A binder for this site on a bacterial antibiotic biosynthesis monooxygenase had to satisfy several kinds of chemistry at once. Leucines, valines and a proline offered nonpolar surface, but among them lay aspartates, arginines and side-chain amides, which are costly to shield from water without a polar partner. All structures and outcomes described here were computed predictions, judged at the interface, and none was measured.

Target sequence: MTVNVLAHFVARADRAEQLATLLTGLIAPTRAEAGCRMYTLWRNREDPRRFTMVETWDSDAALDTHLATPHVQNAVTKLDELLDEPLRLERCSNCGG

Starting binder: SDEIRRLALRLIRIIARYFNENVRKYLERLRRILLDGGASEEEKRRVVEKLIMLADMYAYNDEEARRIVRELERRR

Predicted structure:
Amino acid sequence: MTVNVLAHFVARADRAEQLATLLTGLIAPTRAEAGCRMYTLWRNREDPRRFTMVETWDSDAALDTHLATPHVQNAVTKLDELLDEPLRLERCSNCGG
Amino acid sequence: SDEIRRLALRLIRIIARYFNENVRKYLERLRRILLDGGASEEEKRRVVEKLIMLADMYAYNDEEARRIVRELERRR
């Protein structure tokens, strides 16, 4: 069963461009993972410190594999200095459309 | 408090298995803050929030981790 993910990030003041660079850098290696169906970064138009990664994975196992990759794990250590609050990850089911 | 610290330290041990060496070093830095008598209560609270986040991301199917997270959330 596919799993859909919304990962929400809020950058610290004056760190939004660094966060954008870090998150954008995840896109190509993530899309290359066998279980990745969609991986797209959105930036809030009203508050440009807010970002959401919109993701679809083949399975829970594919998502678990993604979280274990070096590109994600390297990002985890850097997020502490860039985020104003802990990231919020939501695992979602398609409810329509 | 001592109970929140104990739960947080236990949570670190549970979640460490999901991470590579660089993230484990980061977790060790968080552990040192929890044990540091000179660290502020705000710093310690932020560490707990980070640990809950990591557990929710990586250990969401681990019953012991979920139980600890619920207890930490109840006490904050």
């Amino acid at each position: 069963m596919t799993v859909n993910v919304l990962a929400h990030f809020v950058a610290r003041a004056d760190r939004a461009e660094q966060l954008a660079t870090l998150l954008t850098g995840l896109i190509a290696p993530t899309r290359a993972e066998a279980g990745c169906r969609m991986y797209t970064l959105w930036r809030n138009r009203e508050d440009p410190r807010r970002f959401t990664m919109v993701e679809t994975w083949d399975s829970d196992a594919a998502l678990d594999t993604h979280l274990a990759t070096p590109h994600v794990q390297n990002a985890v250590t850097k997020l502490d200095e860039l985020l104003d609050e802990p990231l919020r990850l939501e695992r979602c089911s398609n409810c329509g459309g | 408090s001592d109970e929140i610290r104990r739960l947080a330290l236990r949570l670190i041990r549970i979640i460490a298995r999901y991470f590579n060496e660089n993230v484990r070093k980061y977790l060790e830095r968080l552990r040192r803050i929890l044990l540091d008598g000179g660290a502020s209560e705000e710093e310690k609270r932020r560490v707990v929030e980070k640990l809950i986040m990591l557990a929710d991301m990586y250990a969401y199917n681990d019953e012991e981790a979920r139980r600890i997270v619920r207890e930490l959330e109840r006490r904050r």

The binder had three helices. The loop after the first, along with the start of the second, met the target's Q73 and T77. Farther along, the second and third helices converged on the target's D80, and the end of the third reached its L67, L87 and R91. Each step mutated the running best, initially this starting design, and was compared with it. Mutations always refer to binder residues.

## Step 1: F19Y+Y26R

The binder's loop residue F19 only grazed the target's Q73, while Y26, in the second helix, packed against the target's D80 and hydrogen-bonded to it. The pair was predicted to be very harmful. No reliable complex emerged, so although arginine can pair with aspartate, there was no evidence that it did, and neither mutation could be blamed alone.

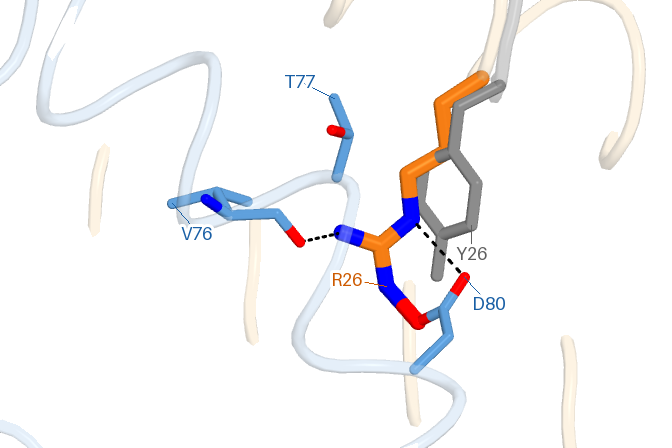
Y26R near the target's V76, T77 and D80, with the old side chain in gray, the new one in orange and target residues in blue. Only one of the repeated predictions is pictured each time, with dashes for its possible hydrogen bonds; the description keeps to bonds found in a majority of the models.

## Step 2: Y26L

This mutation replaced the same tyrosine, a hydrogen-bond partner of the target's D80, with a shorter nonpolar residue. It came out far behind in the prediction. Leucine merely brushed the target's V76 and T77, and a new hydrogen bond from binder N22 to target N74 did not compensate. In this setting, losing both packing and bonding at D80 was the likely cost.

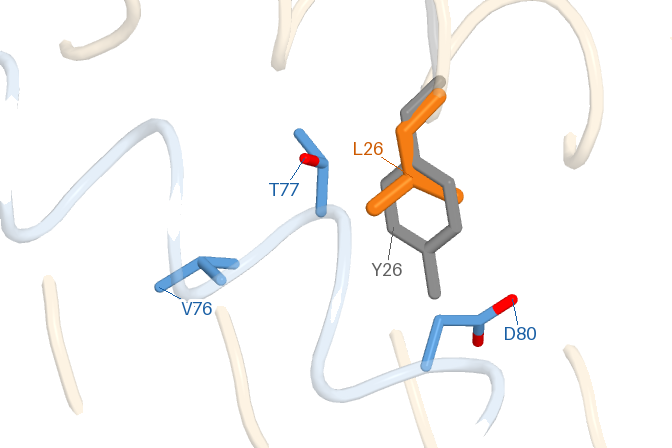
Y26L beside the target's V76, T77 and D80.

## Step 3: Y26E+M57L+Y58D

Besides Y26 at the target's D80, this step altered two third-helix residues. M57 lay against the target's L87 and bonded through its backbone to R91; Y58 rested on the target's L67 and hydrogen-bonded to its backbone. The variant scored far below the running best and could not be placed with confidence. Putting one carboxylate near an aspartate and another near a leucine was plausibly unfavorable, though the effects were inseparable.

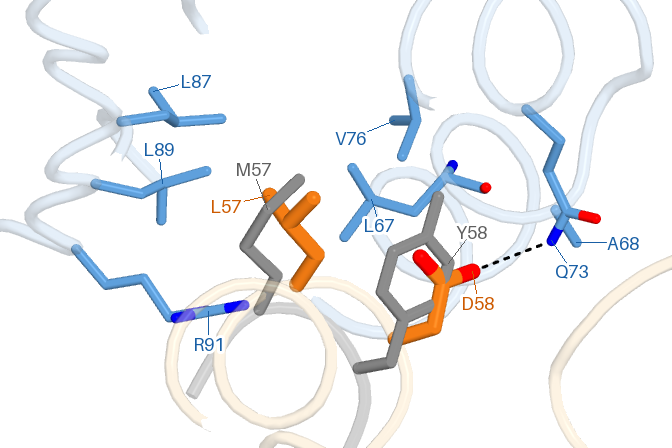
M57L and Y58D with the target's L67, A68, Q73, V76, L87, L89 and R91.

## Step 4: R46F+K50H+Y58Q

In the binder's third helix, R46 skimmed the target's D84, K50 formed a salt bridge with D80, and Y58 covered L67. Together the mutations were expected to reduce affinity sharply. The binding geometry was uncertain. Histidine is shorter than lysine and mostly neutral, and glutamine lacks an aromatic face, so either might have weakened an anchor.

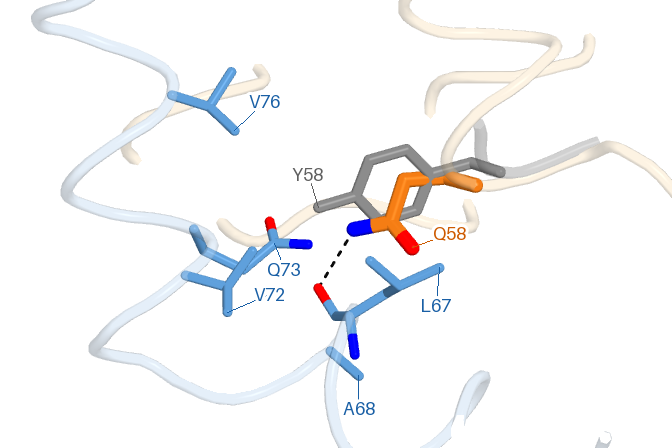
Y58Q among the target's L67, A68, V72, Q73 and V76.

## Step 5: Y18E+F19E+E49G

Y18, ending the binder's first helix, made a backbone hydrogen bond to the target's Q73. F19 lightly touched Q73, and third-helix E49 did the same at the target's P86. The prediction put this variant far behind. Neither new glutamate held a steady contact, and G49 remained marginal. Binder N20 traded its backbone bond to Q73 for another hydrogen bond, V23 left the target's T77, and M57 shifted from L87 to L67 and V76. Such scattered changes suggested that the binder had settled differently.

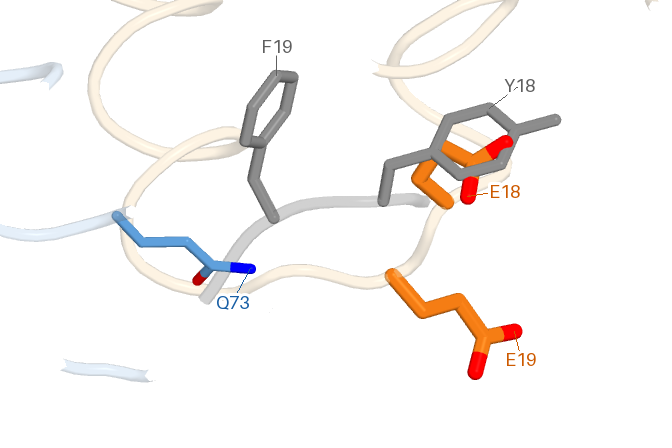
Y18E and F19E near the target's Q73.

## Step 6: Y60Q

Y60, in the loop after the binder's third helix, packed against the target's R91 and hydrogen-bonded to D64. The mutation was predicted to be harmful. Glutamine still touched R91 but lost D64, while binder N20 gained a hydrogen bond to the target's Q73. The longer, flatter tyrosine probably spanned the two charged residues better.

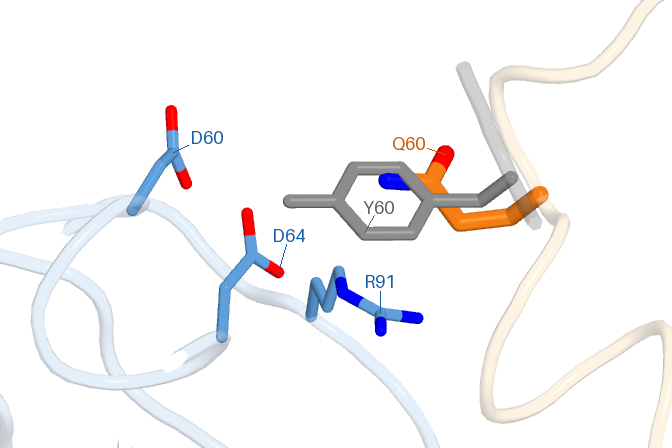
Y60Q with the target's D60, D64 and R91.

## Step 7: R5E+M57V

R5, in the binder's first helix, had no lasting target contact. M57 packed on the target's L87, with its backbone bonded to R91. This pair came out ahead in the prediction and became the running best. E5 also stayed clear of the target, while V57 kept the backbone bond and packed between the target's L67 and L89; binder V23 lost touch with T77. A compact branched side chain may have suited those leucines, but this step did not separate the two mutations.

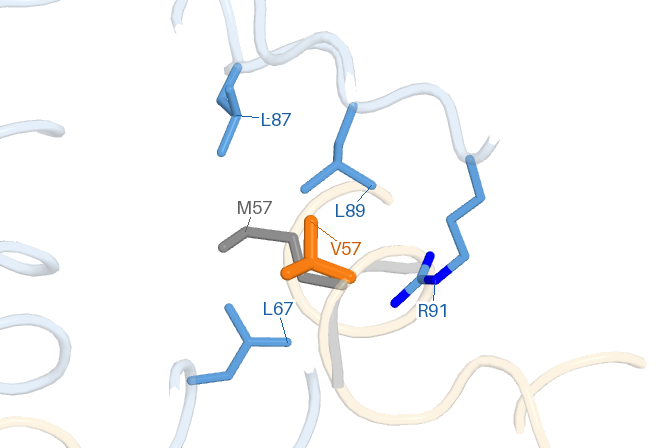
M57V among the target's L67, L87, L89 and R91.

## Step 8: F19T+K50H

F19 had only slight contact with the target's Q73, whereas K50 both packed and paired with its D80. The variant scored far below the running best. It yielded no trustworthy binding arrangement. Loss of the salt bridge was a reasonable suspect, but so was loss of the phenyl ring.

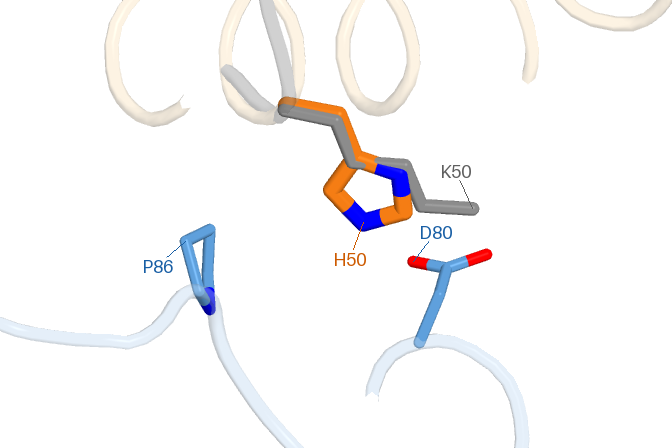
K50H near the target's D80 and P86, with the variant laid onto the earlier design's pose.

## Step 9: F19Q

Here the binder's F19, at the fringe of the target's Q73, was changed alone. A large reduction in affinity was expected. Yet Q19 hydrogen-bonded to Q73, binder N22 bonded to the target's N74, and Y58 gained packing on Q73. Binder V23 moved from the target's V76 to T77. The added contacts did not explain the loss; phenylalanine may have been supporting the binder's own loop.

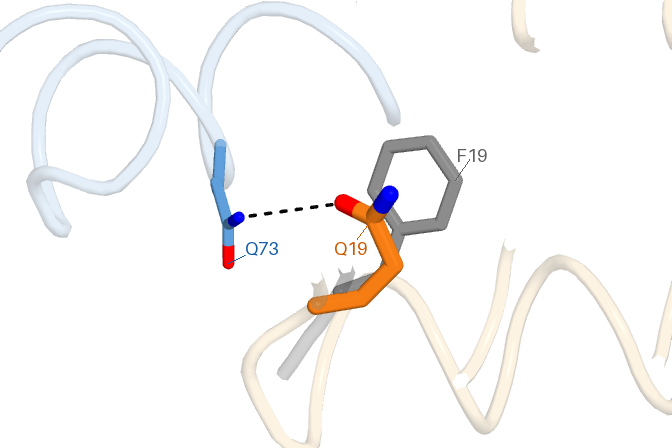
F19Q beside the target's Q73.

## Step 10: Y58W

The binder's Y58 lay on the target's L67 and hydrogen-bonded to its backbone. Tryptophan was predicted to be helpful, and the variant became the running best. W58 preserved both interactions and extended onto the target's V76, although binder V23 lost its packing on Q73. Indole probably suited this spot because it offers a broader nonpolar face while retaining a hydrogen-bond donor.

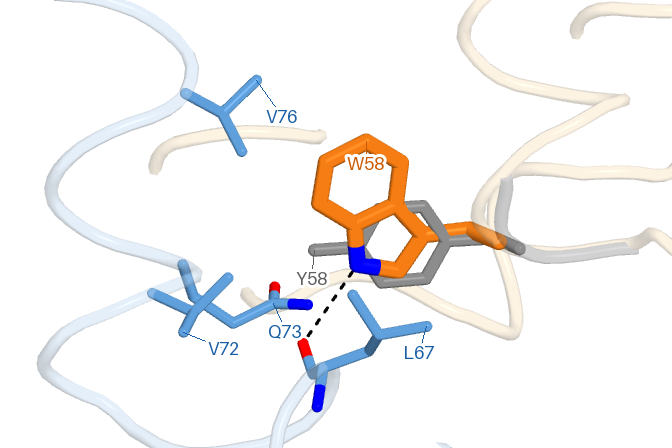
Y58W with the target's L67, V72, Q73 and V76.

## Step 11: F19E

The binder's F19, still barely reaching the target's Q73, was replaced with an acid. The result fell far behind in the prediction. E19 was just as peripheral, but the surroundings changed. Binder N20 and V23 gained contacts with Q73, and N22 with N74, while V23, K50 and V57 lost packing on the target's V76, D80 and L89, respectively. As with glutamine, this suggested that F19 helped position other residues.

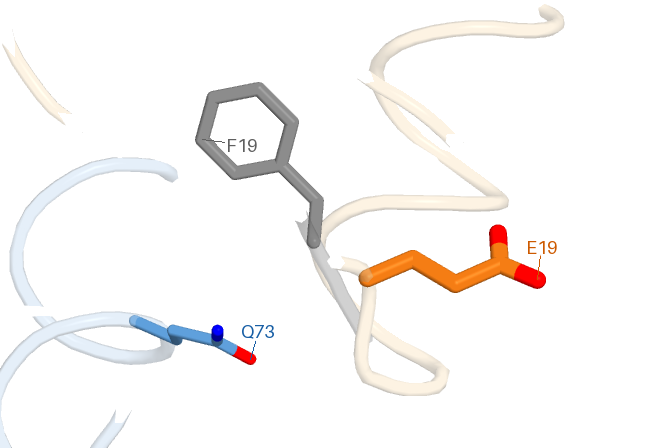
F19E near the target's Q73.

## Step 12: M53L

M53, in the binder's third helix, rested on the target's loop residues P86 and L87. The leucine variant scored below the running best. It touched the same residues, so the contacts gave no explanation. Methionine's flexible, unbranched chain may simply have followed this surface more closely.

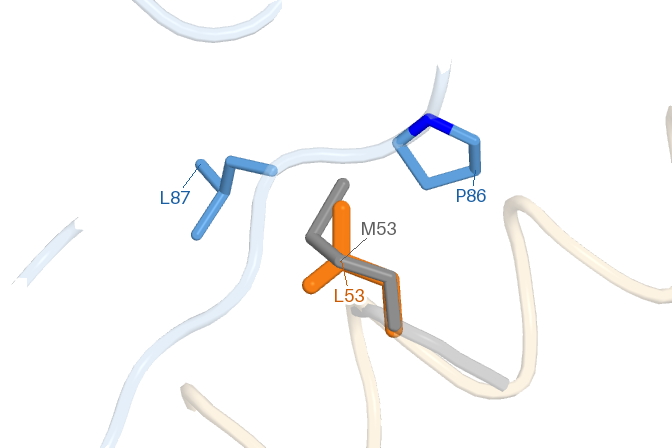
M53L against the target's P86 and L87.

## Step 13: R29T

R29, in the binder's second helix, made glancing contact with the target's T77. The mutation was predicted to be harmless but brought no clear gain, and it was not kept. Threonine had no steady partner on the target, consistent with a position that contributed little.

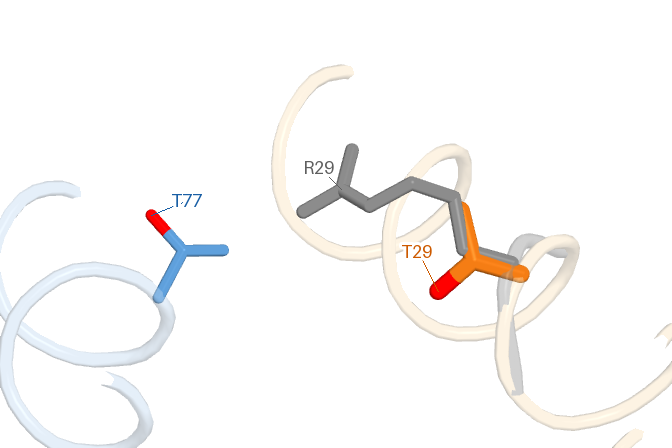
R29T near the target's T77.

## Step 14: N22H

Early in the binder's second helix, N22 brushed the target's N74 and T77. Histidine came out about level in the prediction, leaving the running best unchanged. It hydrogen-bonded to T77, and binder V23 regained packing on Q73. A hydrogen bond at the interface edge may do little more than replace one with water.

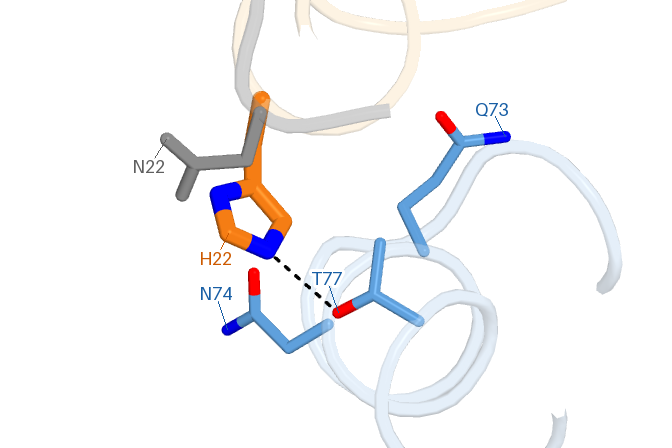
N22H with the target's Q73, N74 and T77.

## Step 15: N20P+R29W+E49T

The binder's loop residue N20 packed on the target's Q73 and bonded to it through the backbone; R29 and E49 only skirted the target's T77 and P86. The combination was predicted to be severely harmful. No dependable complex was obtained. Proline removes the backbone NH and restricts loop shape, making it a plausible but unproven cause.

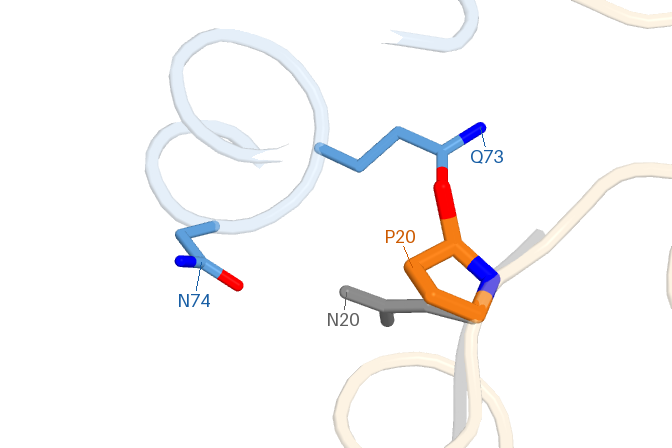
N20P near the target's Q73 and N74.

## Step 16: V57M

This mutation restored methionine where the binder's V57 packed on the target's L67 and L89 and made a backbone bond to R91. It scored far below the running best. M57 kept all of these and also reached L87, so touching more residues did not mean fitting better. The comparison isolated valine's advantage, at least alongside W58, and suggested limited room for a long side chain.

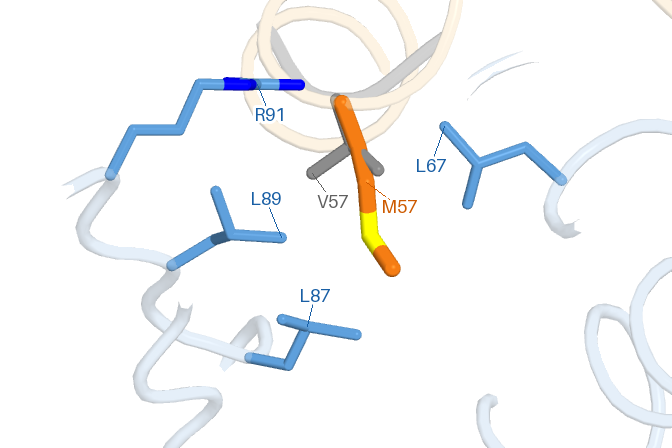
V57M among the target's L67, L87, L89 and R91.

## Step 17: V57K

The same valine, between the target's L67 and L89, was exchanged for lysine. This was expected to reduce affinity greatly. K57 made the same contacts as methionine, including the backbone bond to R91. Its length may have posed the same problem, with the added burden of a positive charge near leucines and an arginine.

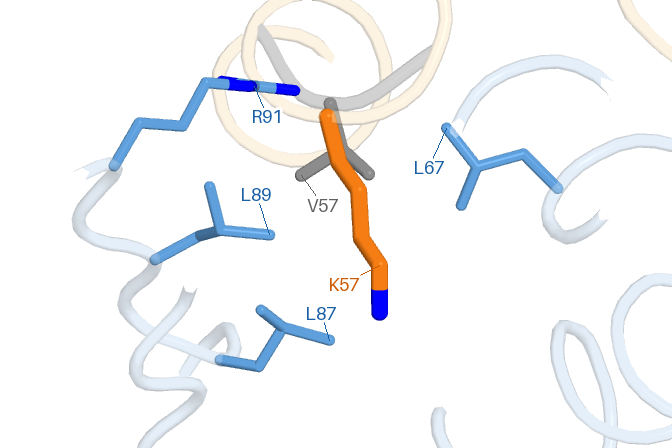
V57K with the target's L67, L87, L89 and R91.

## Step 18: V57N+Y60H

V57 contacted the target's L67, L89 and R91, while binder Y60 now only packed on R91. The pair came out well behind, by a large predicted margin. H60 kept that packing and hydrogen-bonded to the target's D64 and R91. N57 retained L89 and the backbone bond but lost L67. A polar amide among leucines may have outweighed the new bonds, though neither mutation was tested alone.

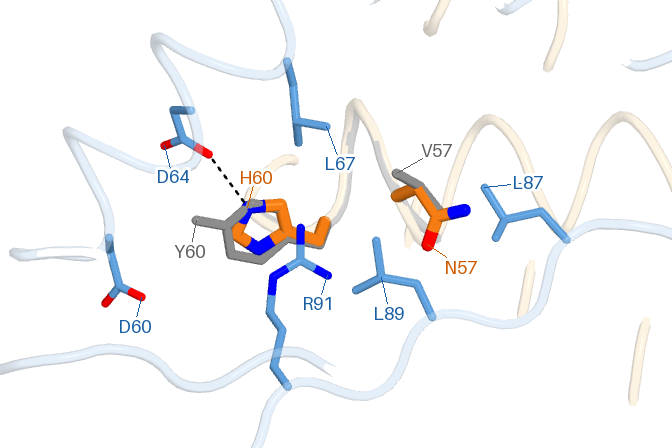
V57N and Y60H with the target's D60, D64, L67, L87, L89 and R91.

## Step 19: Y26L+D56K+N61H

The binder's Y26 packed on the target's T77 and D80 and hydrogen-bonded to D80. Third-helix D56 made a backbone bond to the target's R91, and loop residue N61 had no stable contact. The trio was expected to enhance affinity and became the running best.

L26 kept the packing without the hydrogen bond, and K56 kept the backbone bond. H61 lay against the target's D60 and hydrogen-bonded to D64, while binder N20 gained a bond to N74. Engaging the acidic pair may have helped, but no mutation could claim the credit alone. Leucine at position 26 packed here as it had not in step 2, suggesting that its fit depended on the rest of the binder.

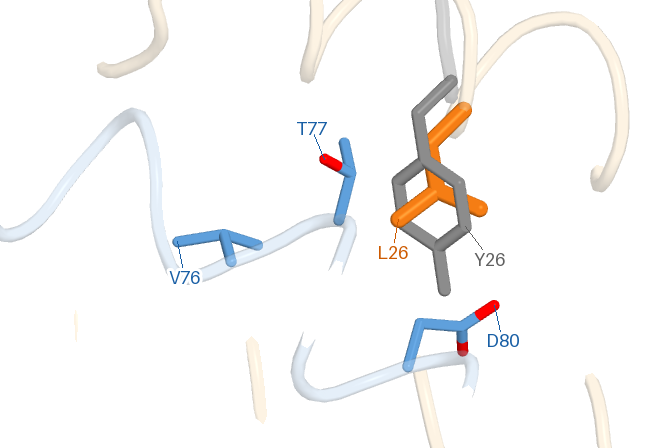
Y26L against the target's V76, T77 and D80.

## What the predictions favored

The best design overall carried R5E+Y26L+D56K+M57V+Y58W+N61H. It scored far above the start, with a confidently predicted interface.

Final binder: SDEIERLALRLIRIIARYFNENVRKLLERLRRILLDGGASEEEKRRVVEKLIMLAKVWAYHDEEARRIVRELERRR

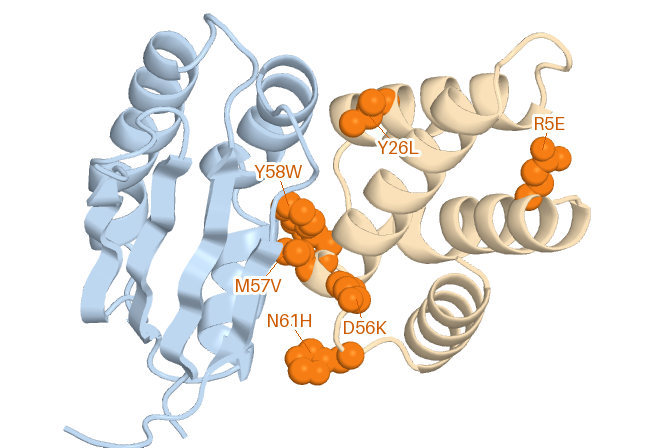
The whole final complex, with the target in pale blue, the binder in pale orange and side chains that differ from the start as orange spheres.

The predictions favored a closely fitted nonpolar center: compact valine at binder position 57 against the target's L67 and L89, tryptophan at 58 over L67, V72 and V76, and methionine at 53 on P86 and L87. Binder V23 added packing on V76.

Polar anchors surrounded this center. Backbone groups of binder residues 18 and 20 held the target's Q73, and those of 56 and 57 held R91, against which Y60 packed. Binder K50 paired with D80 despite lying near the target's like-charged R12, and H61 engaged D60 and D64, although neither contribution was isolated. Position 26 appeared to need a side chain that packed on D80, while the changes tested singly at 22 and 29 mattered little.

The predictions argued against long or polar side chains at binder position 57, glutamine at 60, and polar replacements for F19, which mattered despite scarcely touching the target. Extra hydrogen bonds were a poor trade whenever the surrounding packing suffered.